User: This site on the protein-export protein SecB from Betaproteobacteria combines a strand with backbone hydrogen bonds to offer, hydrophobic side chains and charges of both signs. How can a 69-residue minibinder satisfy them together?

The target is: MSDQQAVFSIEKIYVRDFSVEVPHAPQIYLEREAPAISVQIQTTATDVSEGVFEVVVTVTVTAKKEEKVFFLVEAAQAGIFQIKNVPEQEMEPVLAVGCPNILFPYVRETISDAVNRAGFPPVILAPVNFEALYQQRATEQAAATNAAPTSLQ

The starting binder is: GRRREYLYNLYPADAPGPDPDKPYFYSDAEYEAIYRAVGGSPEELARRADEDPIFRAAYFRMLRERRRQ

Modelled complex:
Amino acid sequence: MSDQQAVFSIEKIYVRDFSVEVPHAPQIYLEREAPAISVQIQTTATDVSEGVFEVVVTVTVTAKKEEKVFFLVEAAQAGIFQIKNVPEQEMEPVLAVGCPNILFPYVRETISDAVNRAGFPPVILAPVNFEALYQQRATEQAAATNAAPTSLQ
Amino acid sequence: GRRREYLYNLYPADAPGPDPDKPYFYSDAEYEAIYRAVGGSPEELARRADEDPIFRAAYFRMLRERRRQ
Repeated sequence: MSDQQAVFSIEKIYVRDFSVEVPHAPQIYLEREAPAISVQIQTTATDVSEGVFEVVVTVTVTAKKEEKVFFLVEAAQAGIFQIKNVPEQEMEPVLAVGCPNILFPYVRETISDAVNRAGFPPVILAPVNFEALYQQRATEQAAATNAAPTSLQ
Repeated sequence: GRRREYLYNLYPADAPGPDPDKPYFYSDAEYEAIYRAVGGSPEELARRADEDPIFRAAYFRMLRERRRQ
């Protein structure tokens, strides 16, 4: 049983990976109709060393109409977190919810800026409830385990 | 190190669900499935990336990630 004090600290925040493409420039800028916007969010947490984790929130924004892509923007917002002397049952929520919540405002700004720099009206991501997303996924995984293993969709 | 992954797709609220024939994204897992299906062929992966900007985005992301490891 550990009697050591819990540690949570943010060691660094940085953009790990970033891409912008306008595949059909310049003709796409003559289009008069607005594209549909779709957003994918992926979070990862990777052990770097004992008690040190890299958490990455990757946001991909795809704008297309029918099959014509207006733009693609992806930003992987990372942070290095020191998390020590935290009970195991609390570790996954910290990594899957707490850390992503801290990183999300950074990636929201990066995405908005990138879309605007690509020549389109900025896309401002709505607030994301990572706790709700995490709980919904956990519930779906529990149901899948009772029937058969499946991957998250 | 140990890695945990969570993927969430946020499609337009009034659109139909995802159409697997017309994806907006290729996840790392979907990319890897295609990679295995073509036997890792550099020529086939490059061809798909050249023809499809959405696949191209995943292709370059996975190349960048591979170089970091």

Reply: All structures and binding outcomes here are computed rather than measured. The binder's first strand pairs with the target strand running from Val39 to Asp47. A binder loop lies across the neighbouring sheet, and the binder's third helix meets a charged patch. Each variant is compared with the template, the best design so far, which is initially the starting binder.

User: Would changing binder Lys22 to Met and Phe25 to Val give a stronger or a weaker candidate?

Reply: Weaker, the predictions suggest. In the template's loop, Lys22 rests against target Glu67 and hydrogen-bonds through its backbone to target Lys64, while Phe25 covers target Ser38, Val39, Gln40 and Thr60. The variant has no reliable placement on the target, so its contacts are unknown, and neither mutation can be blamed individually.

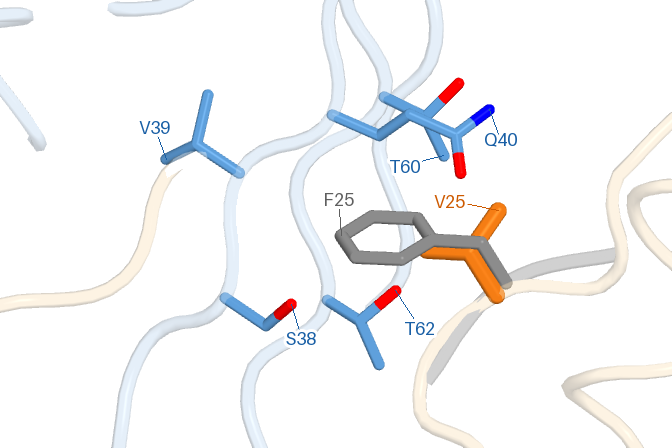
Phe25 to Val near target Ser38, Val39, Gln40 and Thr60, with the old side chain gray, the new one orange and target residues blue. In every panel, a dashed line is a polar contact in that particular model; some don't hold up in repeat predictions, and the text doesn't count them.

User: Does Phe25 to Leu alone improve, impair or maintain binding?

Reply: It likely impairs binding, going by the prediction. Leucine remains hydrophobic, yet no dependable bound structure emerges. A broad, flat ring may cover this part of the target sheet better than a branched side chain can.

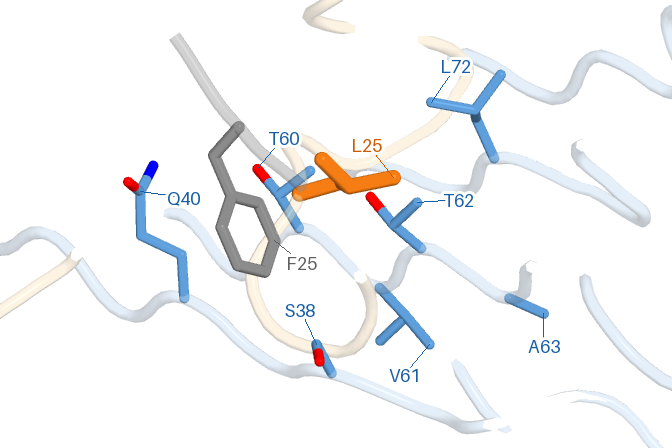
Phe25 to Leu, overlaid on the template's pose, near target Ser38, Gln40, Thr60 and Thr62.

User: With Tyr6 to Ile and Lys22 to Tyr, does the variant bind less well than the template?

Reply: Yes, it is predicted to bind less well. Tyr6, on the binder's strand, pairs with the backbone of target Thr43, hydrogen-bonds to Glu92 and nestles against Ala96, Tyr134 and Arg137. Isoleucine lacks both ring and hydroxyl, which may matter, but the loop changes too and the new arrangement is uncertain.

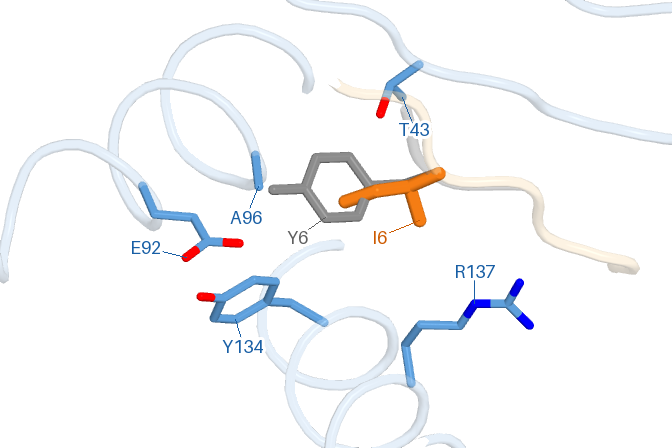
Tyr6 to Ile among target Thr43, Glu92, Ala96, Tyr134 and Arg137.

User: Can Phe25 to Asp be regarded as beneficial for engaging the target?

Reply: No, it is computed to be detrimental, and the binder finds no convincing position. A short, charged group replaces the ring lying over target Val39 and Thr60. Together with the leucine result, this suggests that the spot prefers a large aromatic surface.

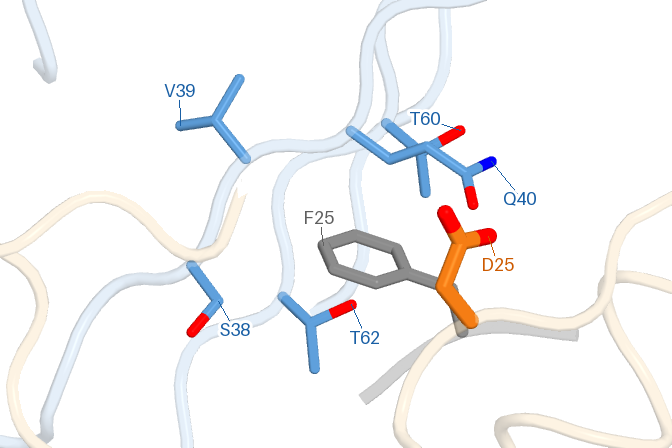
Phe25 to Asp, overlaid on the template's pose, near target Ser38, Val39, Gln40 and Thr60.

User: What do Arg2 to Asp and Asp28 to Thr do to binding?

Reply: They leave predicted binding about unchanged, so the template stays. Binder position 2 keeps its backbone pairing with target Asp47, although two negative charges now sit close together. In the binder's first helix, Asp28 only grazes target Gln42, and threonine has no lasting contact. Elsewhere, binder Arg64 gains a salt bridge to target Glu74, while Phe25 loses contact with target Ser38 and Val39. These shifts may offset each other.

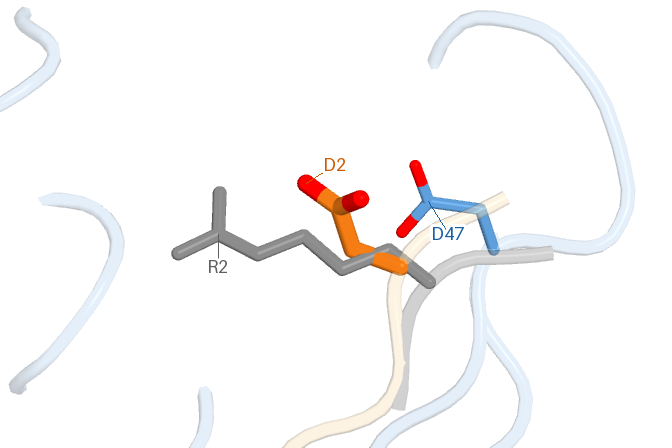
Arg2 to Asp beside target Asp47.

User: Is the variant with Tyr11 to Phe and Pro23 to Leu better, worse or the same?

Reply: Worse, as modelled. Binder Tyr11 only brushes target Ser38 and Val39, while the backbone of binder Pro23 hydrogen-bonds to target Lys64. Losing proline's rigidity might loosen the loop, but the variant has no trustworthy structure, and the two effects cannot be separated.

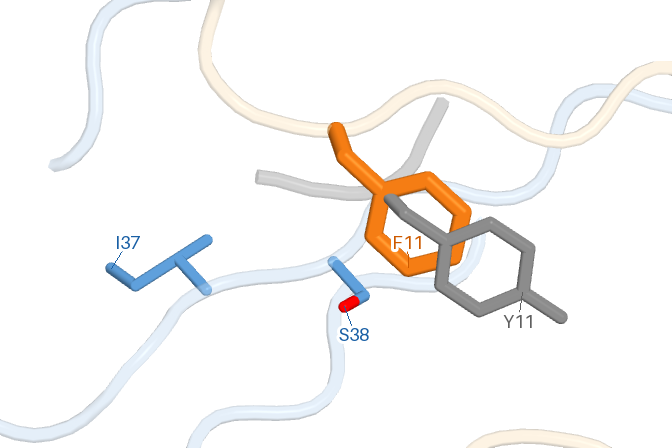
Tyr11 to Phe beside target Ile37 and Ser38.

User: Would Asn9 to Gln make a stronger or a weaker candidate?

Reply: Neither; it seems equivalent in the predictions and is not kept. On the binder's strand, asparagine hardly reaches target Val39, whereas the longer glutamine leans on target Gln40. Binder Arg64 gains a salt bridge to target Glu74, but Glu65 loses its bridge to target Arg16, and Phe25 slips off target Ser38 and Val39.

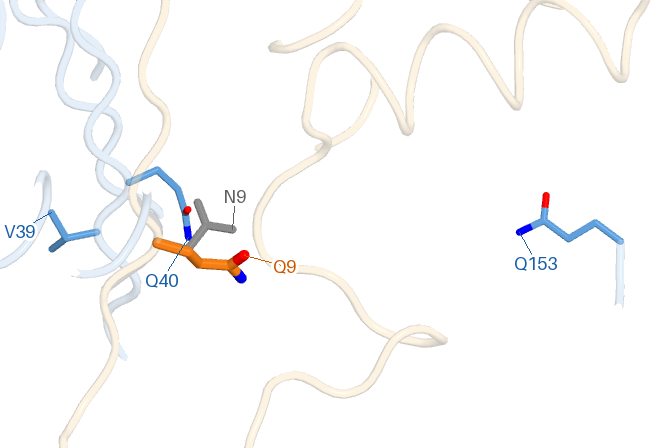
Asn9 to Gln beside target Val39 and Gln40.

User: Estimate whether Tyr6 to Gln with Glu65 to Asp improves, impairs or maintains binding.

Reply: The pair likely impairs it, by the computed ranking. Glutamine can hydrogen-bond but has no ring to set against target Tyr134 and Arg137. In the binder's third helix, aspartate keeps the charge that pairs with target Arg16 but has less reach. Either could contribute, and the variant's placement is too uncertain to tell.

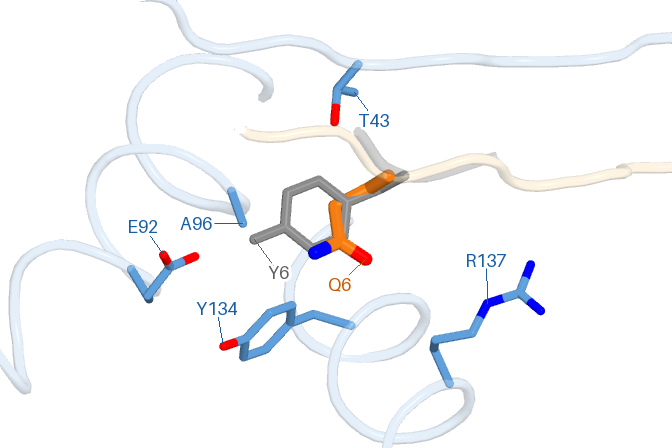
Tyr6 to Gln among target Thr43, Glu92, Tyr134 and Arg137.

User: Does the Pro53 to Met variant bind less well than the template?

Reply: Yes, weaker binding is expected. Pro53, in the binder's third helix, sits against target Pro23. Its compact ring may suit that contact or help shape the helix in a way a longer, flexible chain cannot, though no clear binding mode emerges to confirm this.

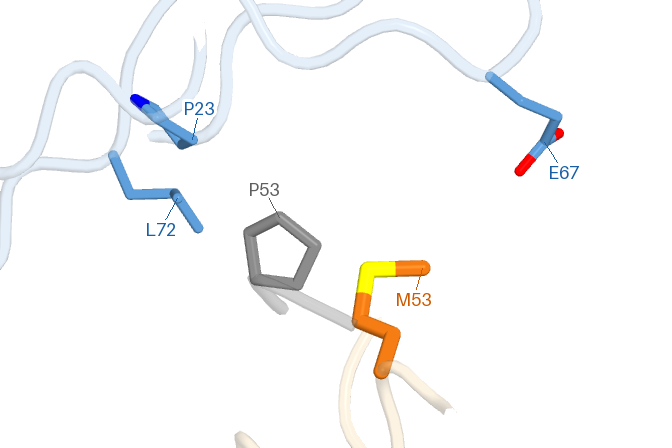
Pro53 to Met, overlaid on the template's pose, near target Pro23, Glu67 and Leu72.

User: Is Arg68 to Glu beneficial?

Reply: No, it is predicted to be detrimental. Near the binder's end, Arg68 forms a salt bridge with target Asp17 and a hydrogen bond to the backbone of target Arg16, despite that residue's like charge. Glutamate would remove this repulsion, but probably gives up both bonds and repels Asp17. Its own contacts remain unresolved.

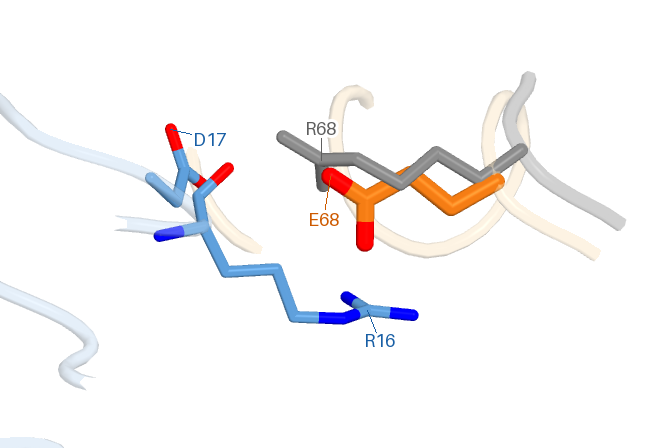
Arg68 to Glu, overlaid on the template's pose, beside target Arg16 and Asp17.

User: Explain what Lys22 to Val does to binding.

Reply: It impairs modelled binding, leaving no well-defined complex. Lysine offers a long, positive side chain to the acidic target Glu67. Valine is short and neutral, and its branching might also disturb the loop backbone that bonds to target Lys64.

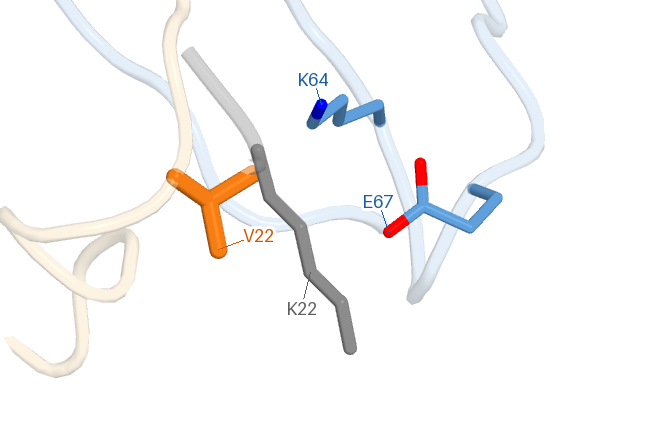
Lys22 to Val beside target Lys64 and Glu67.

User: Is Arg61 to Tyr better, worse or the same as the template?

Reply: Worse, according to the prediction. Arg61 reaches from the binder's third helix to form a salt bridge with target Glu74. Neutral tyrosine cannot replace that charge pairing, which plausibly explains the decline, although the variant cannot be positioned reliably.

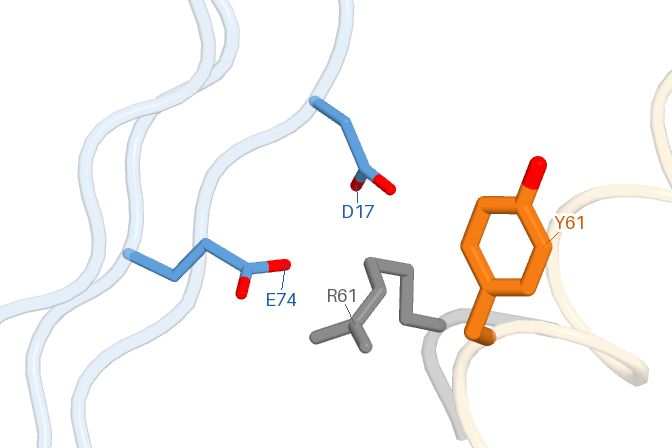
Arg61 to Tyr, overlaid on the template's pose, near target Asp17 and Glu74.

User: Would binder Pro23 to Val with Arg56 to Phe be stronger or weaker?

Reply: Weaker, it seems from the modelling. Phenylalanine cannot make the salt bridge that links Arg56, in the third helix, to target Glu21. Valine alters the loop where it bonds to target Lys64. The resulting geometry is unclear, and either mutation could be responsible.

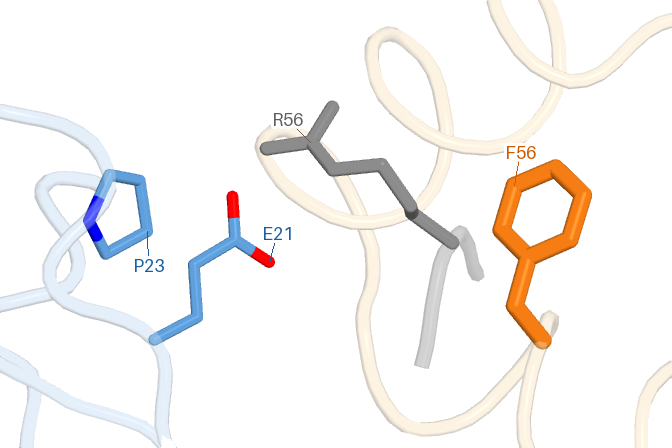
Arg56 to Phe, overlaid on the template's pose, near target Glu21 and Pro23.

User: Do Pro53 to Ala and Arg68 to Ile improve, impair or maintain binding?

Reply: They are expected to impair it. Alanine offers target Pro23 less surface, and isoleucine's side chain cannot bond to target Arg16 or Asp17. No firm placement emerges. The result agrees with the single mutations at these positions, without showing which matters more.

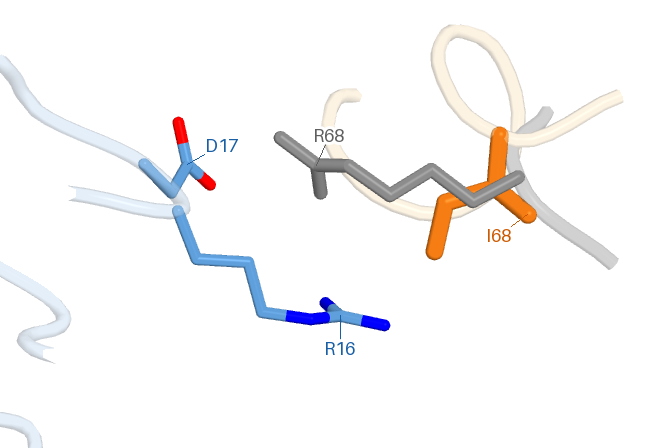
Arg68 to Ile, overlaid on the template's pose, beside target Arg16 and Asp17.

User: With Leu10 to Phe and Tyr24 to Asp, does the variant bind less well than the template?

Reply: No, it is predicted to bind far better, and it becomes the template. Like leucine, Phe10 pairs with the backbone of target Val39 and contacts Val39 and Ile41, but its ring also reaches target Leu133, Asn146 and Pro149.

In the loop, Asp24 keeps tyrosine's contact with target Ser38 and its backbone hydrogen bond to Thr62. It trades packing against target Thr62 and Lys64 for a hydrogen bond to Ser38 and a salt bridge with Lys64. Elsewhere, binder Asn9 gains a hydrogen bond to target Gln40 and Pro12 meets target Ala36, while binder Pro23 loses its bond to Lys64. Fuller hydrophobic packing and better charge matching may both help, but their shares are unknown.

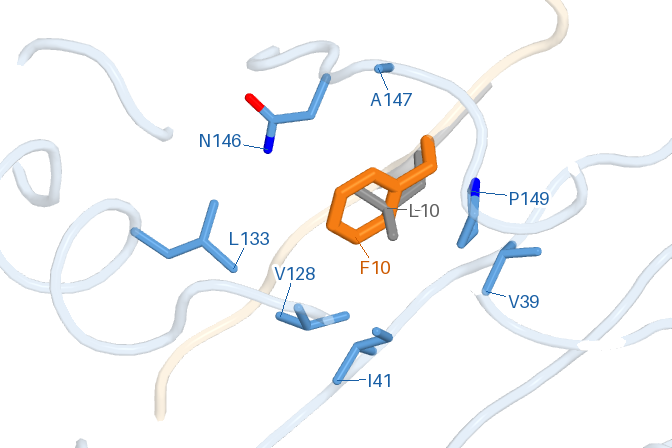
Leu10 to Phe among target Val39, Ile41, Leu133, Asn146 and Pro149.

User: Can Asn9 to Arg be regarded as beneficial on this template?

Reply: Yes, it benefits predicted binding and is carried forward with Phe10 and Asp24. Arginine keeps the hydrogen bond to target Gln40 and also lies against that residue. Glutamine gave packing without that bond and no gain, so having both may be what counts, though that comparison involves a different template.

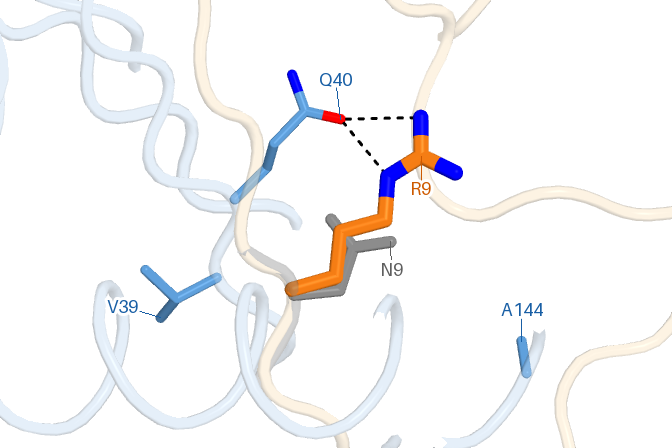
Asn9 to Arg near target Val39, Gln40 and Ala144.

User: What do Lys22 to Arg and Pro53 to Leu do to binding?

Reply: They impair computed binding, and neither is kept. Arg22 still touches target Glu67 but loses the backbone hydrogen bond to target Lys64. Leu53 contacts target Pro23 and Val69, as proline does in this template, yet neighbouring binder Ile54 loses its hold on target Thr62 and Val69. Preserving charge or hydrophobic character apparently does not guarantee the local fit.

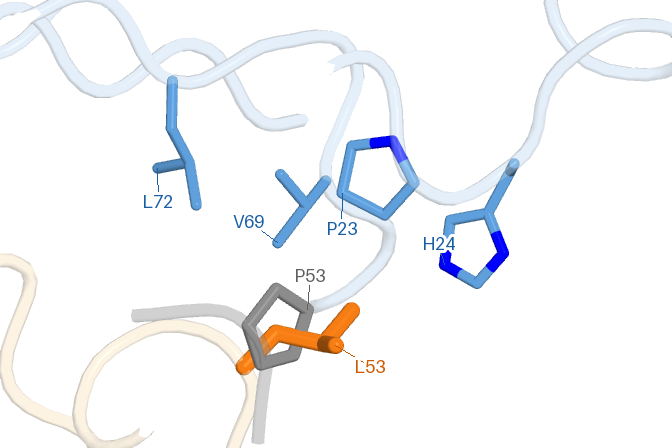
Pro53 to Leu near target Pro23, His24, Val69 and Leu72.

User: Is the variant with Arg4 to Phe and Ala57 to Met better, worse or the same?

Reply: Better, as predicted, and both mutations join the template. On the strand, Phe4 gives up arginine's salt bridge with target Asp47 but retains the backbone pairing with Ala45. Its packing extends from target Leu95 to include Thr43, Thr44, Ala45, Glu92 and Ala96. In the third helix, Ala57 has no persistent contact, whereas methionine reaches target Thr60 and Leu72.

The backbone bond to target Asp47 also passes from binder Arg2 to Gly1, and Arg2 now touches target Thr44 and hydrogen-bonds to Thr46. Both new side chains plausibly bury more surface, so neither earns sole credit.

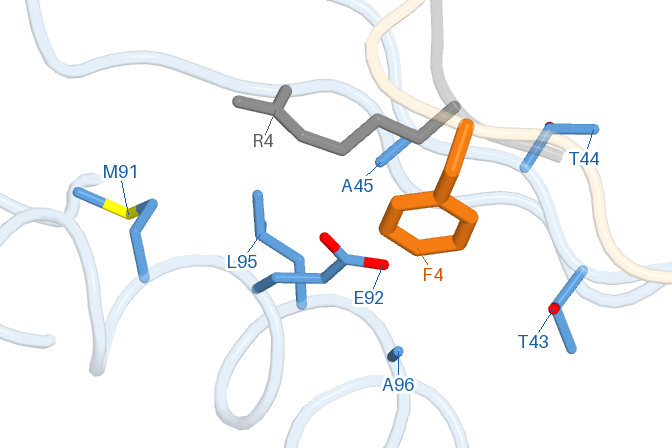
Arg4 to Phe among target Thr43, Ala45, Glu92, Leu95 and Ala96.

User: Which design is best overall, and what does this target want from a binder?

Reply: The best carries Arg4 to Phe, Asn9 to Arg, Leu10 to Phe, Tyr24 to Asp and Ala57 to Met. It is predicted to bind far better than the starting binder, with a confidently modelled interface.

Its sequence is: GRRFEYLYRFYPADAPGPDPDKPDFYSDAEYEAIYRAVGGSPEELARRADEDPIFRMAYFRMLRERRRQ

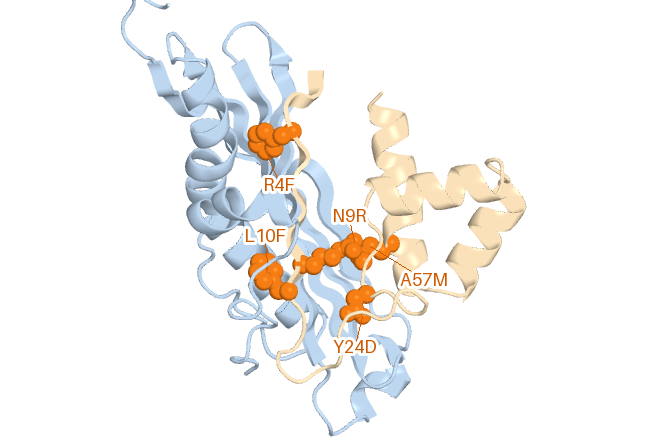
The whole final complex, with the target pale blue, the binder pale orange and side chains that differ from the start as orange spheres.

The predictions favor a binder strand that pairs along target Val39 to Asp47, with aromatic side chains at binder positions 4, 6, 8 and 10 reaching toward the target's helices. At binder position 9, they favor arginine, which both bonds to and lies against target Gln40.

In the binder's loop, they favor Lys22 beside target Glu67, a small acid at position 24 facing target Ser38 and Lys64, and the Phe25 ring over the sheet. In the third helix, the favored design packs with Pro53, Ile54 and Met57. Its Arg56 pairs with target Glu21, Arg61 with target Glu74, Arg64 and Arg68 with target Asp17, and Glu65 with target Arg16. Support for Phe4, Tyr6, Phe10, Asp24, Arg56, Met57 and Glu65 comes from paired mutations, while Tyr8, Ile54 and Arg64 are judged by contacts alone.

The predictions argue against shrinking binder Phe25, removing the positive charge at position 61 or 68, or replacing Lys22 or Pro53. They favor keeping those anchors and the strand pairing, while extending hydrophobic contact and matching nearby charges.